# Editing a minibinder against a flavodoxin domain

The target is a flavodoxin domain-containing protein from an Anaerolineae bacterium.

Target sequence: MVAKVLVAYATQYGSTEEVAESVAVSLRSEGLDAECLDMKIVKSLDGFNAVVFGSPIYVGQWLDDAHTFLTNFQADLEKLPVAVFGLGPVSNDEKEMENTLKQLDENLTKYPWFEPVAVQMFVGSYDPRNLKFDHQMMASVPGHRAYGKSVMDNRDWGSISDWAASLPVQLGLK

Starting binder: SELEAAKKEDLPAAREHLAEKLQEYAEENKDSKDPKKLKLSKAEQKKRLANMMRELEEEVEYDISLAQQ

This is the structural model for those sequences.
Amino acid sequence: MVAKVLVAYATQYGSTEEVAESVAVSLRSEGLDAECLDMKIVKSLDGFNAVVFGSPIYVGQWLDDAHTFLTNFQADLEKLPVAVFGLGPVSNDEKEMENTLKQLDENLTKYPWFEPVAVQMFVGSYDPRNLKFDHQMMASVPGHRAYGKSVMDNRDWGSISDWAASLPVQLGLK
Amino acid sequence: SELEAAKKEDLPAAREHLAEKLQEYAEENKDSKDPKKLKLSKAEQKKRLANMMRELEEEVEYDISLAQQ
């Protein structure tokens, strides 16, 4: 029987969805049955042997969908090996990435029952054309962190693929 | 702190800016037939402004938290 892995993601603009899809592809290349789903539409964890959980971190927090997912599926997640990835800012700045990793850890401590076997932060992307109306309006405010920002994509797909290839062993599936 | 006071002083100007931009958008698009354009009543403008200010306030508190680490 082939082990089945849920790759569950929360996303606001699609960047994390694309990373989650790449993770699922890498897991399938390792011989696993990976299913990639938006956290909002996951109805049950029945039949999954492991979970990969991914969300961007904005303003120090996972998206609300990620918090809801953890709350809704606590009983199941306590019984499954889980790997976690976060998407951080588009900057390659070491201090920003270090700070974002600390915020990921802080989010994990809000759920003391949640003990992931692997945790990773990746650099994200930013496309102002995909912002919802309110966020586009907020980006028009002089001095706002998004003011004057253009499209940036610093995601390291090789690192994402390599991390995903390491997961079957860490999840106890190989 | 001085950083906290400086960040919070910017919030009233941001509110005025956003209120003006929402009003301008609503006027520019009140007769639009483009389905991608929003029709913004005065009530909807007020609701969206409140939501955006709530998010900006959260961002300010996050920035202050980072500076205090």

Every structure here is predicted, and every binding outcome is computed from those structures rather than measured.

## Around the target's Phe133 and His135

The first variant makes P12K and L38G in the starting binder, our template. Pro12, in the first helix, has no lasting target contact, while Leu38, in a loop, rests on the target's Phe133. Should both edits be made, recognition is predicted to deteriorate. No reliable pose emerges. Glycine may leave the phenyl ring less covered, but either edit could be responsible.

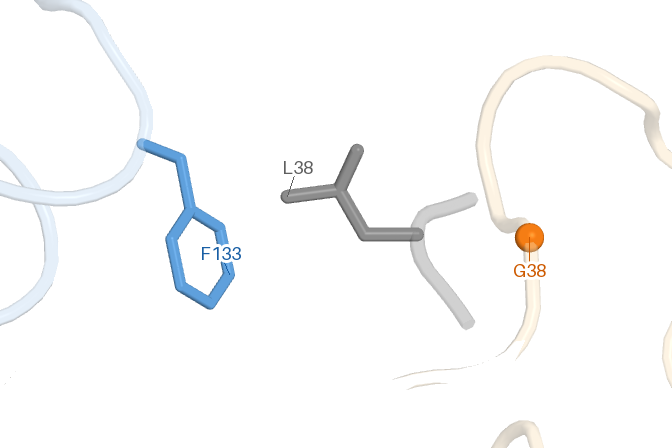
L38G beside target Phe133, overlaid on the template's pose, with the old side chain gray, the new one orange and target residues blue. The close-ups each come from a single predicted structure, whose polar contacts are dashed; a bond that most other predictions lack is treated as absent in the text.

Next come E55R and D63T. Glu55, in the second helix, hydrogen-bonds to the target's His135 and touches Met138; Asp63, in the C-terminal tail, forms a salt bridge with target Arg145. Swap these in and the modelled binder ends up much weaker, with no dependable pose. Losing both acids may suit this surface poorly, though their effects cannot be separated.

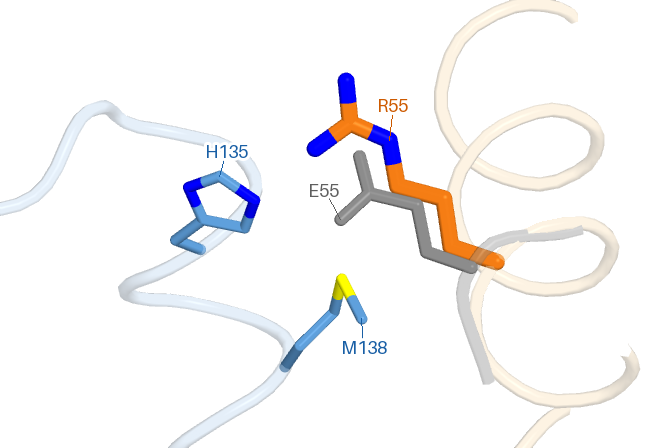
E55R with target His135 and Met138.

L22R changes a first-helix leucine that lies against the target's Phe133. After this edit, the binder is expected to bind far more loosely. Its placement becomes uncertain, probably because a long, charged side chain fits badly in a hydrophobic patch.

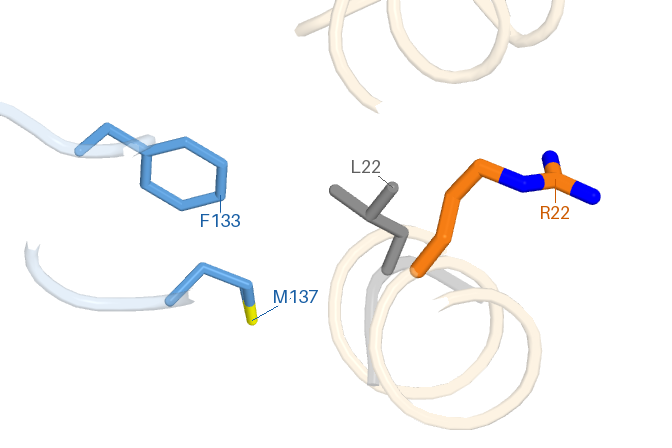
L22R overlaid on the template's pose, with target Phe133 and Met137.

## Along the binder's helices

H17F comes with D63S. The binder's His17 hydrogen-bonds to target Ser140 and leans on Val141, while Asp63 pairs with Arg145. Should these edits be made, predicted recognition continues about unaltered. Phe17 gives up the hydrogen bonds but reaches target Pro142, and Ser63 makes no lasting contact. Extra packing may offset the losses, or those polar contacts may matter little.

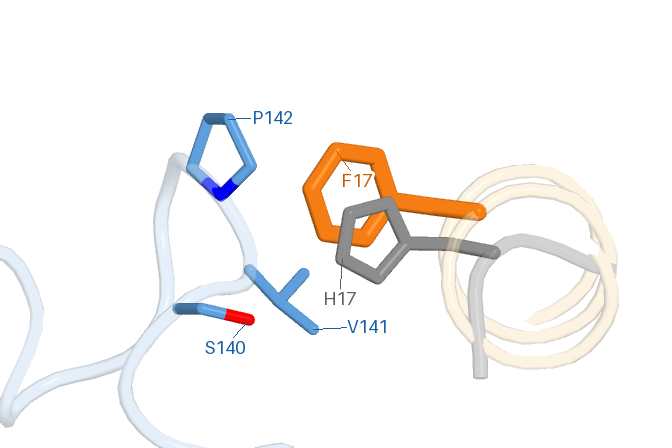
H17F with target Ser140, Val141 and Pro142.

Y25F and L56N alter one residue in each helix: Tyr25 sits on the target's Phe133, and Leu56 on its Met138. Swap in both and the result is a much weaker predicted binder, without a trustworthy pose. Putting a polar amide against methionine seems the harsher change, but the missing tyrosine hydroxyl could matter too.

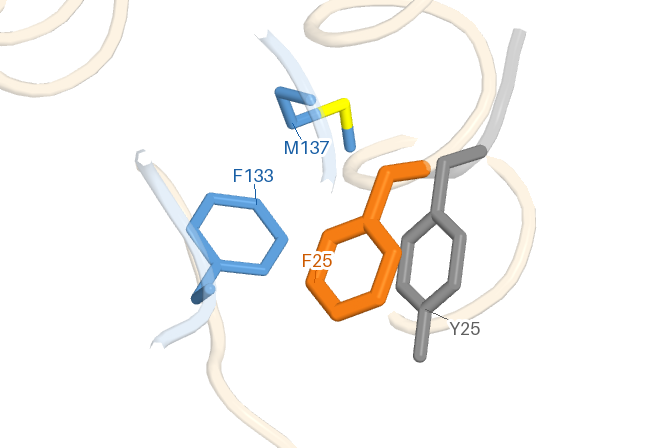
Y25F with target Phe133 and Met137.

R48Y replaces a second-helix arginine that touches target Phe133 and forms a salt bridge with Asp134. After the edit, the binder is expected to bind much as before. Tyr48 packs against both residues, and the binder's Glu55 now sits near the like-charged Asp134. The salt bridge appears dispensable.

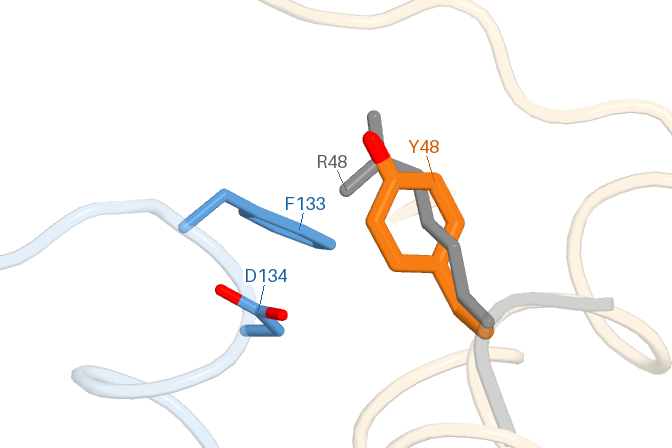
R48Y with target Phe133 and Asp134.

The next variant combines L22I and E59T. Leu22 contacts target Phe133; Glu59, in the second helix, touches target Val59, hydrogen-bonds to His144 and pairs with Arg145. Should both be changed, computed recognition deteriorates. The pose is unresolved. Threonine lacks glutamate's reach and charge, a plausible cause, although isoleucine may contribute.

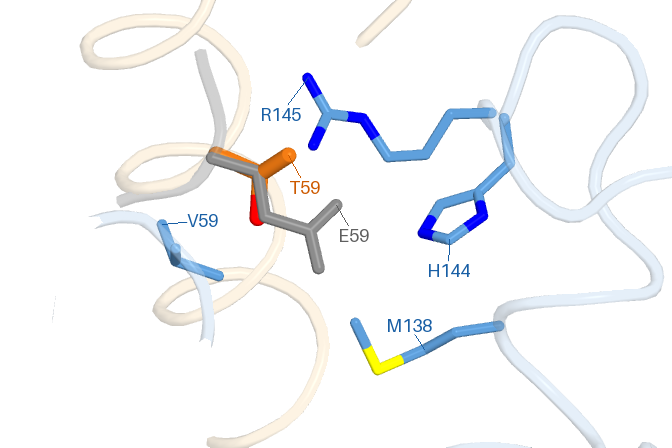
E59T with target Val59, Met138, His144 and Arg145.

R48H revisits the arginine beside target Phe133 and Asp134, together with L66I, where the tail's leucine only grazes target Gln103. Swap them in and predicted binding stays close to the template's. His48 keeps both neighbours and hydrogen-bonds to Asp134, while Ile66 brushes Asn99 and Gln103. Position 48 again seems tolerant of a ring.

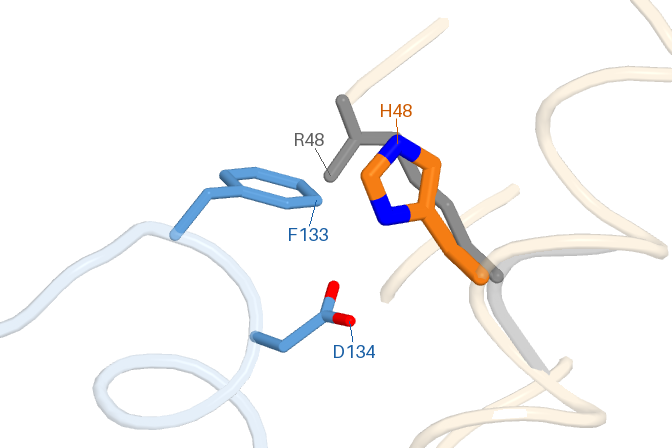
R48H with target Phe133 and Asp134.

L18V and L22V shorten first-helix leucines that meet the target's Met137 and Val141, and its Phe133, respectively. After both edits, the binder is predicted to hold about as before. Val18 barely reaches its partners and Lys21 leaves Met137, but Val22 touches Phe133 and Met137, and the binder's Ala14 meets Val141. The patch apparently can repack around smaller hydrophobic residues.

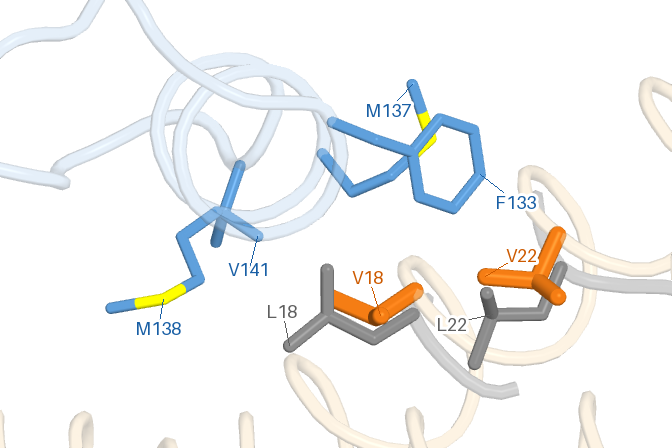
L18V and L22V with target Phe133, Met137, Met138 and Val141.

L18T and E59L change the leucine on target Met137 and Val141 and the glutamate bonded to target His144 and Arg145. Should these be made, predicted recognition deteriorates sharply, and no convincing pose remains. Threonine brings a hydroxyl to a greasy site, and leucine cannot make glutamate's polar bonds; either could explain it.

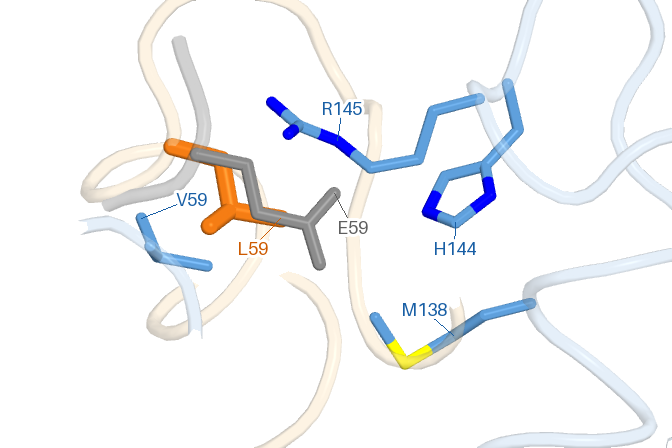
E59L overlaid on the template's pose, with target Val59, Met138, His144 and Arg145.

## The tail and the second helix

E58L and Q68P come next. Glu58, in the second helix, only skims the target's Val59, and Gln68, in the tail, has no persistent contact. Swap in the pair and the modelled binder ends up far stronger, becoming the new template. The pose shifts: Leu58 packs on Val59, and Pro68 settles against target Tyr13, Tyr58 and His135. The binder's N-terminus also gains contacts, while Asp63 loses its salt bridge. Leucine suits a valine neighbour and proline stacks well on aromatic rings, so both may help.

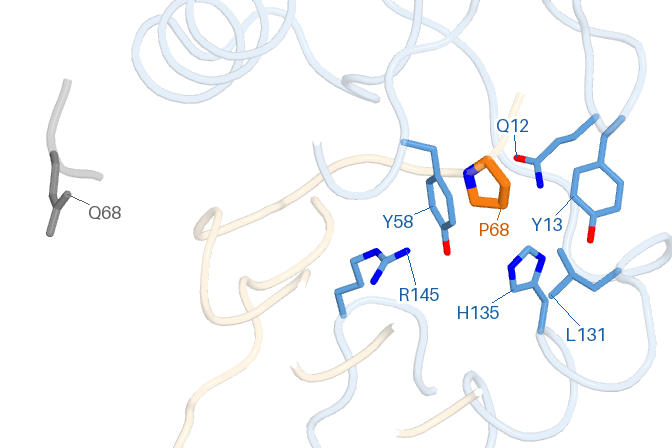
Q68P with target Gln12, Tyr13, Tyr58, Leu131, His135 and Arg145, the old binder overlaid on the new pose.

P68M replaces that proline among the target's Tyr13, Tyr58 and His135. After this edit, the binder is expected to bind more loosely. Met68 lies elsewhere, against target Val90, Tyr126, Arg145 and Ala146, and several N-terminal contacts vanish, although Asp63 regains its bridge. Proline's rigid ring probably helps position the tail.

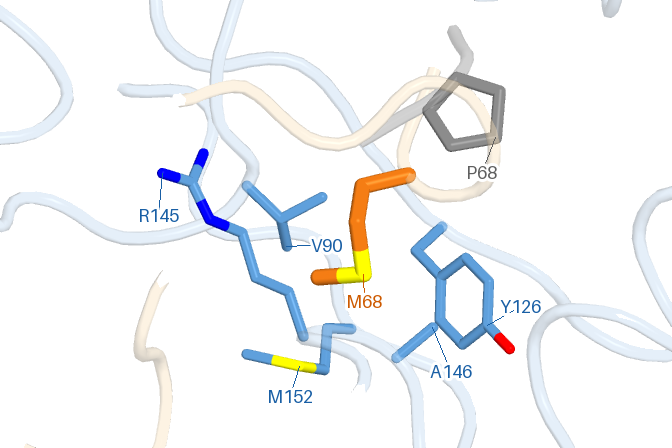
P68M with target Val90, Tyr126, Arg145, Ala146 and Met152, the old binder overlaid on the new pose.

E55W changes a glutamate that now hydrogen-bonds to target Tyr58 and His135 and rests on Met138. Should it be made, modelled recognition deteriorates. Trp55 touches target Val59, Asp134, His135 and Met138 but makes neither hydrogen bond. The site seems to prefer an acceptor to extra bulk, which also fits the earlier arginine variant.

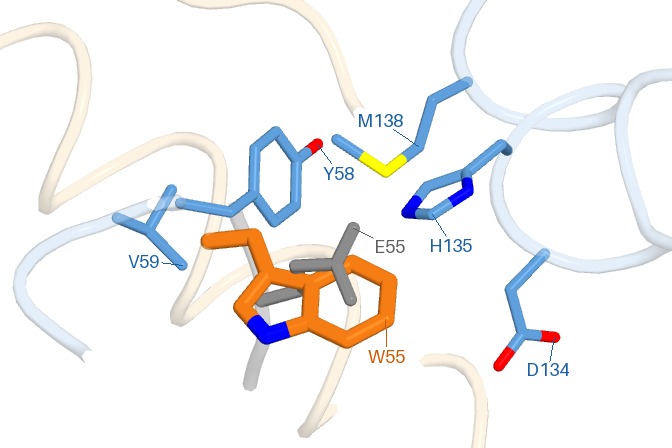
E55W with target Tyr58, Val59, Asp134, His135 and Met138.

## The helices and the chain's end

D10Y and H17Y both sit in the first helix. Asp10 has no regular partner; His17 hydrogen-bonds to target Ser140 and lies along Val141 and Pro142. Swap in both tyrosines and the binder ends up stronger in the prediction, so this becomes the template. Tyr10 lands on target Gly143, and Tyr17 keeps the packing and the bond to Ser140's backbone. Elsewhere, the binder's Glu59 bonds to Tyr58 and Asp63 pairs with Arg145 again, while N-terminal contacts fall away. The rings may cover this target loop better, though neither edit is tested alone.

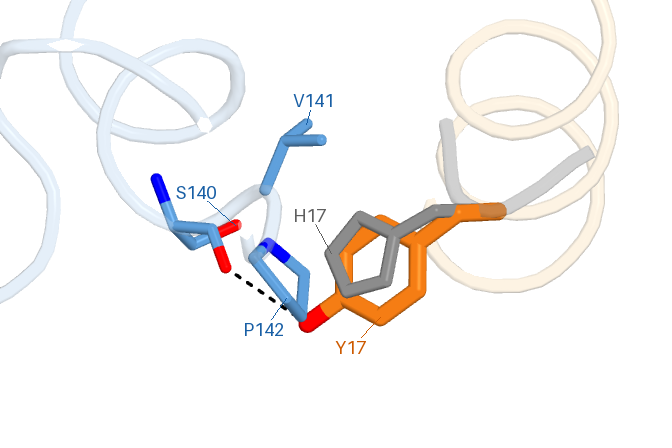
H17Y with target Ser140, Val141 and Pro142.

L56F is paired with Q69K. Leu56 rests on target Met138. Gln69, the binder's last residue, hydrogen-bonds through its backbone to target Thr11, Gly14, Ser15 and Thr16, and also bonds to Ser15 and the backbone of Ser125. After these edits, predicted binding is looser. Phe56 additionally reaches Val141 and His144, while Lys69 leaves the Thr11 loop for Tyr13, Tyr58, Tyr126, Leu131 and His135, still bonding to Ser125. Losing that loop looks costly, but Phe56 could account for the result.

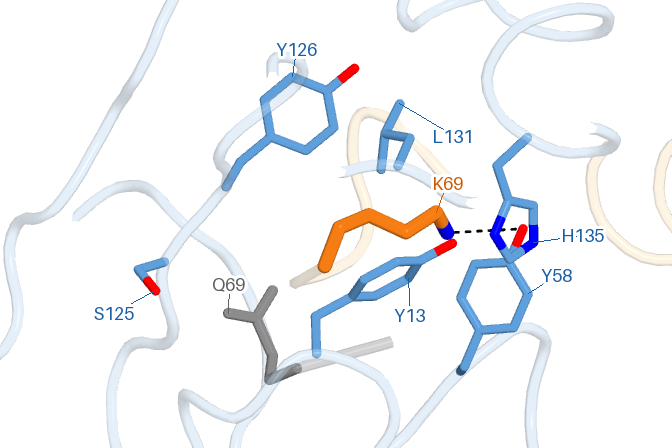
Q69K with target Tyr13, Tyr58, Ser125, Tyr126, Leu131 and His135, the old binder overlaid on the new pose.

Now L56F is tried alone, again replacing the leucine on target Met138. Should it be made, recognition is predicted to deteriorate. Phe56 adds target Val141 and His144, but the binder's Tyr17 loses Ser140 and Lys21 loses Met137. The larger ring may nudge the first helix away. Since this edit suffices for a decline, the cost of Q69K stays unknown.

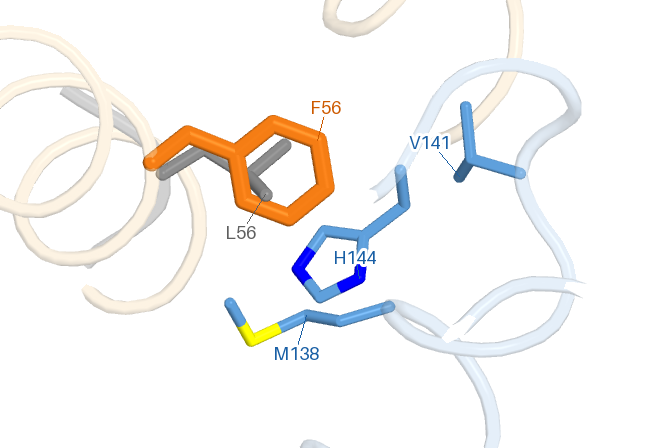
L56F with target Met138, Val141 and His144.

A67P alters the tail alanine that touches target Tyr126. Swap it in and the computed binder ends up stronger, making it the template. Pro67 keeps Tyr126 and adds His135, while the backbone of the binder's Tyr62 gains a hydrogen bond to target Gln103. Consecutive prolines probably stiffen the tail in a shape that suits these aromatic neighbours.

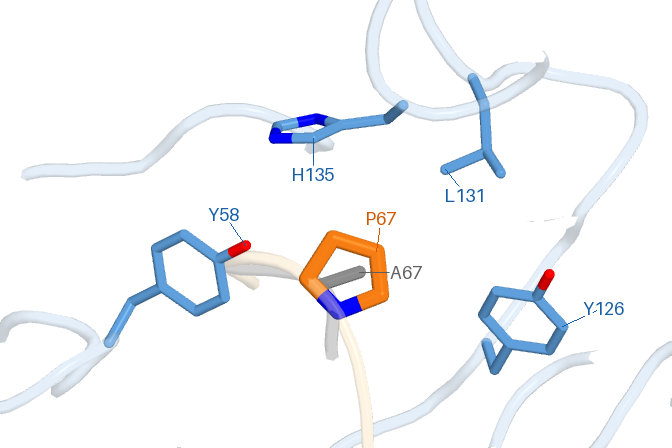
A67P with target Tyr58, Tyr126, Leu131 and His135.

P68V and Q69T change the tail's tip, where Pro68 meets target Gln12, Tyr58 and His135, and Gln69 bonds to the Thr11 loop and Ser125. After both edits, the binder is expected to bind far more loosely. Val68 moves toward target Leu87, Gly88 and Gly124. Thr69 keeps bonds to Ser15 and Ser125 but loses Thr11, Gly14 and Thr16, and the binder's Glu55 and Glu59 both lose their bonds to Tyr58. The tail seems to reseat less favorably, with neither edit's share isolated.

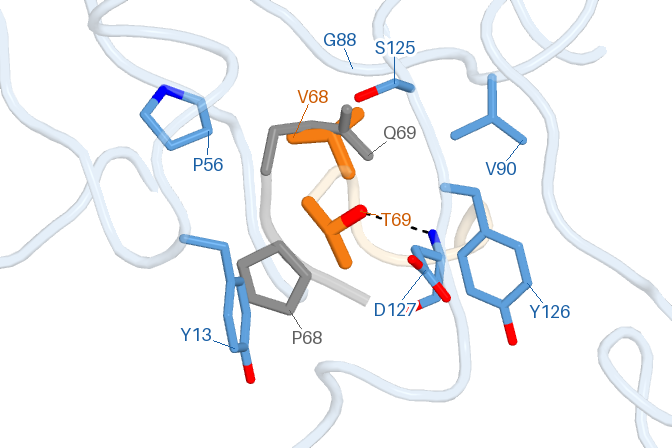
Q69T and P68V with target Tyr13, Pro56, Gly88, Val90, Ser125, Tyr126 and Asp127.

## What the target asks of a binder

The best design carries D10Y, H17Y, E58L, A67P and Q68P. Its modelled interface is confident, and it is predicted to bind far better than the start.

Final binder: SELEAAKKEYLPAAREYLAEKLQEYAEENKDSKDPKKLKLSKAEQKKRLANMMRELELEVEYDISLPPQ

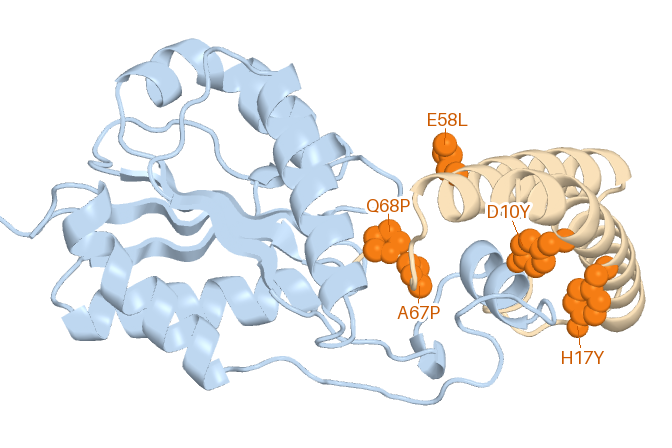
The final complex, with the target pale blue, the binder pale orange and side chains that differ from the start as orange spheres.

The predictions favor hydrophobic cover for the target's Phe133, Met137, Met138 and Val141, supplied by binder Leu18, Leu22, Tyr25, Leu38, Leu40, Met52 and Leu56. Valines at 18 and 22 are tolerated together, and position 48 accepts arginine, tyrosine or histidine. Tyrosines at 10 and 17 are favored as a pair along the target's Ser140 to His144 stretch.

In the second helix, the models favor Leu58 against target Val59, with glutamates at 55 and 59 bonding to target Tyr58, His135 and His144. In the tail, they favor prolines at 67 and 68 among the target's aromatic rings, with Gln69 reaching the Thr11 loop.

They argue against arginine at 22, large aromatics at 55 or 56, and replacing Pro68. Paired edits also suggest avoiding polar residues at 18 and 56, glycine at 38, and the loss of Glu59 or Gln69.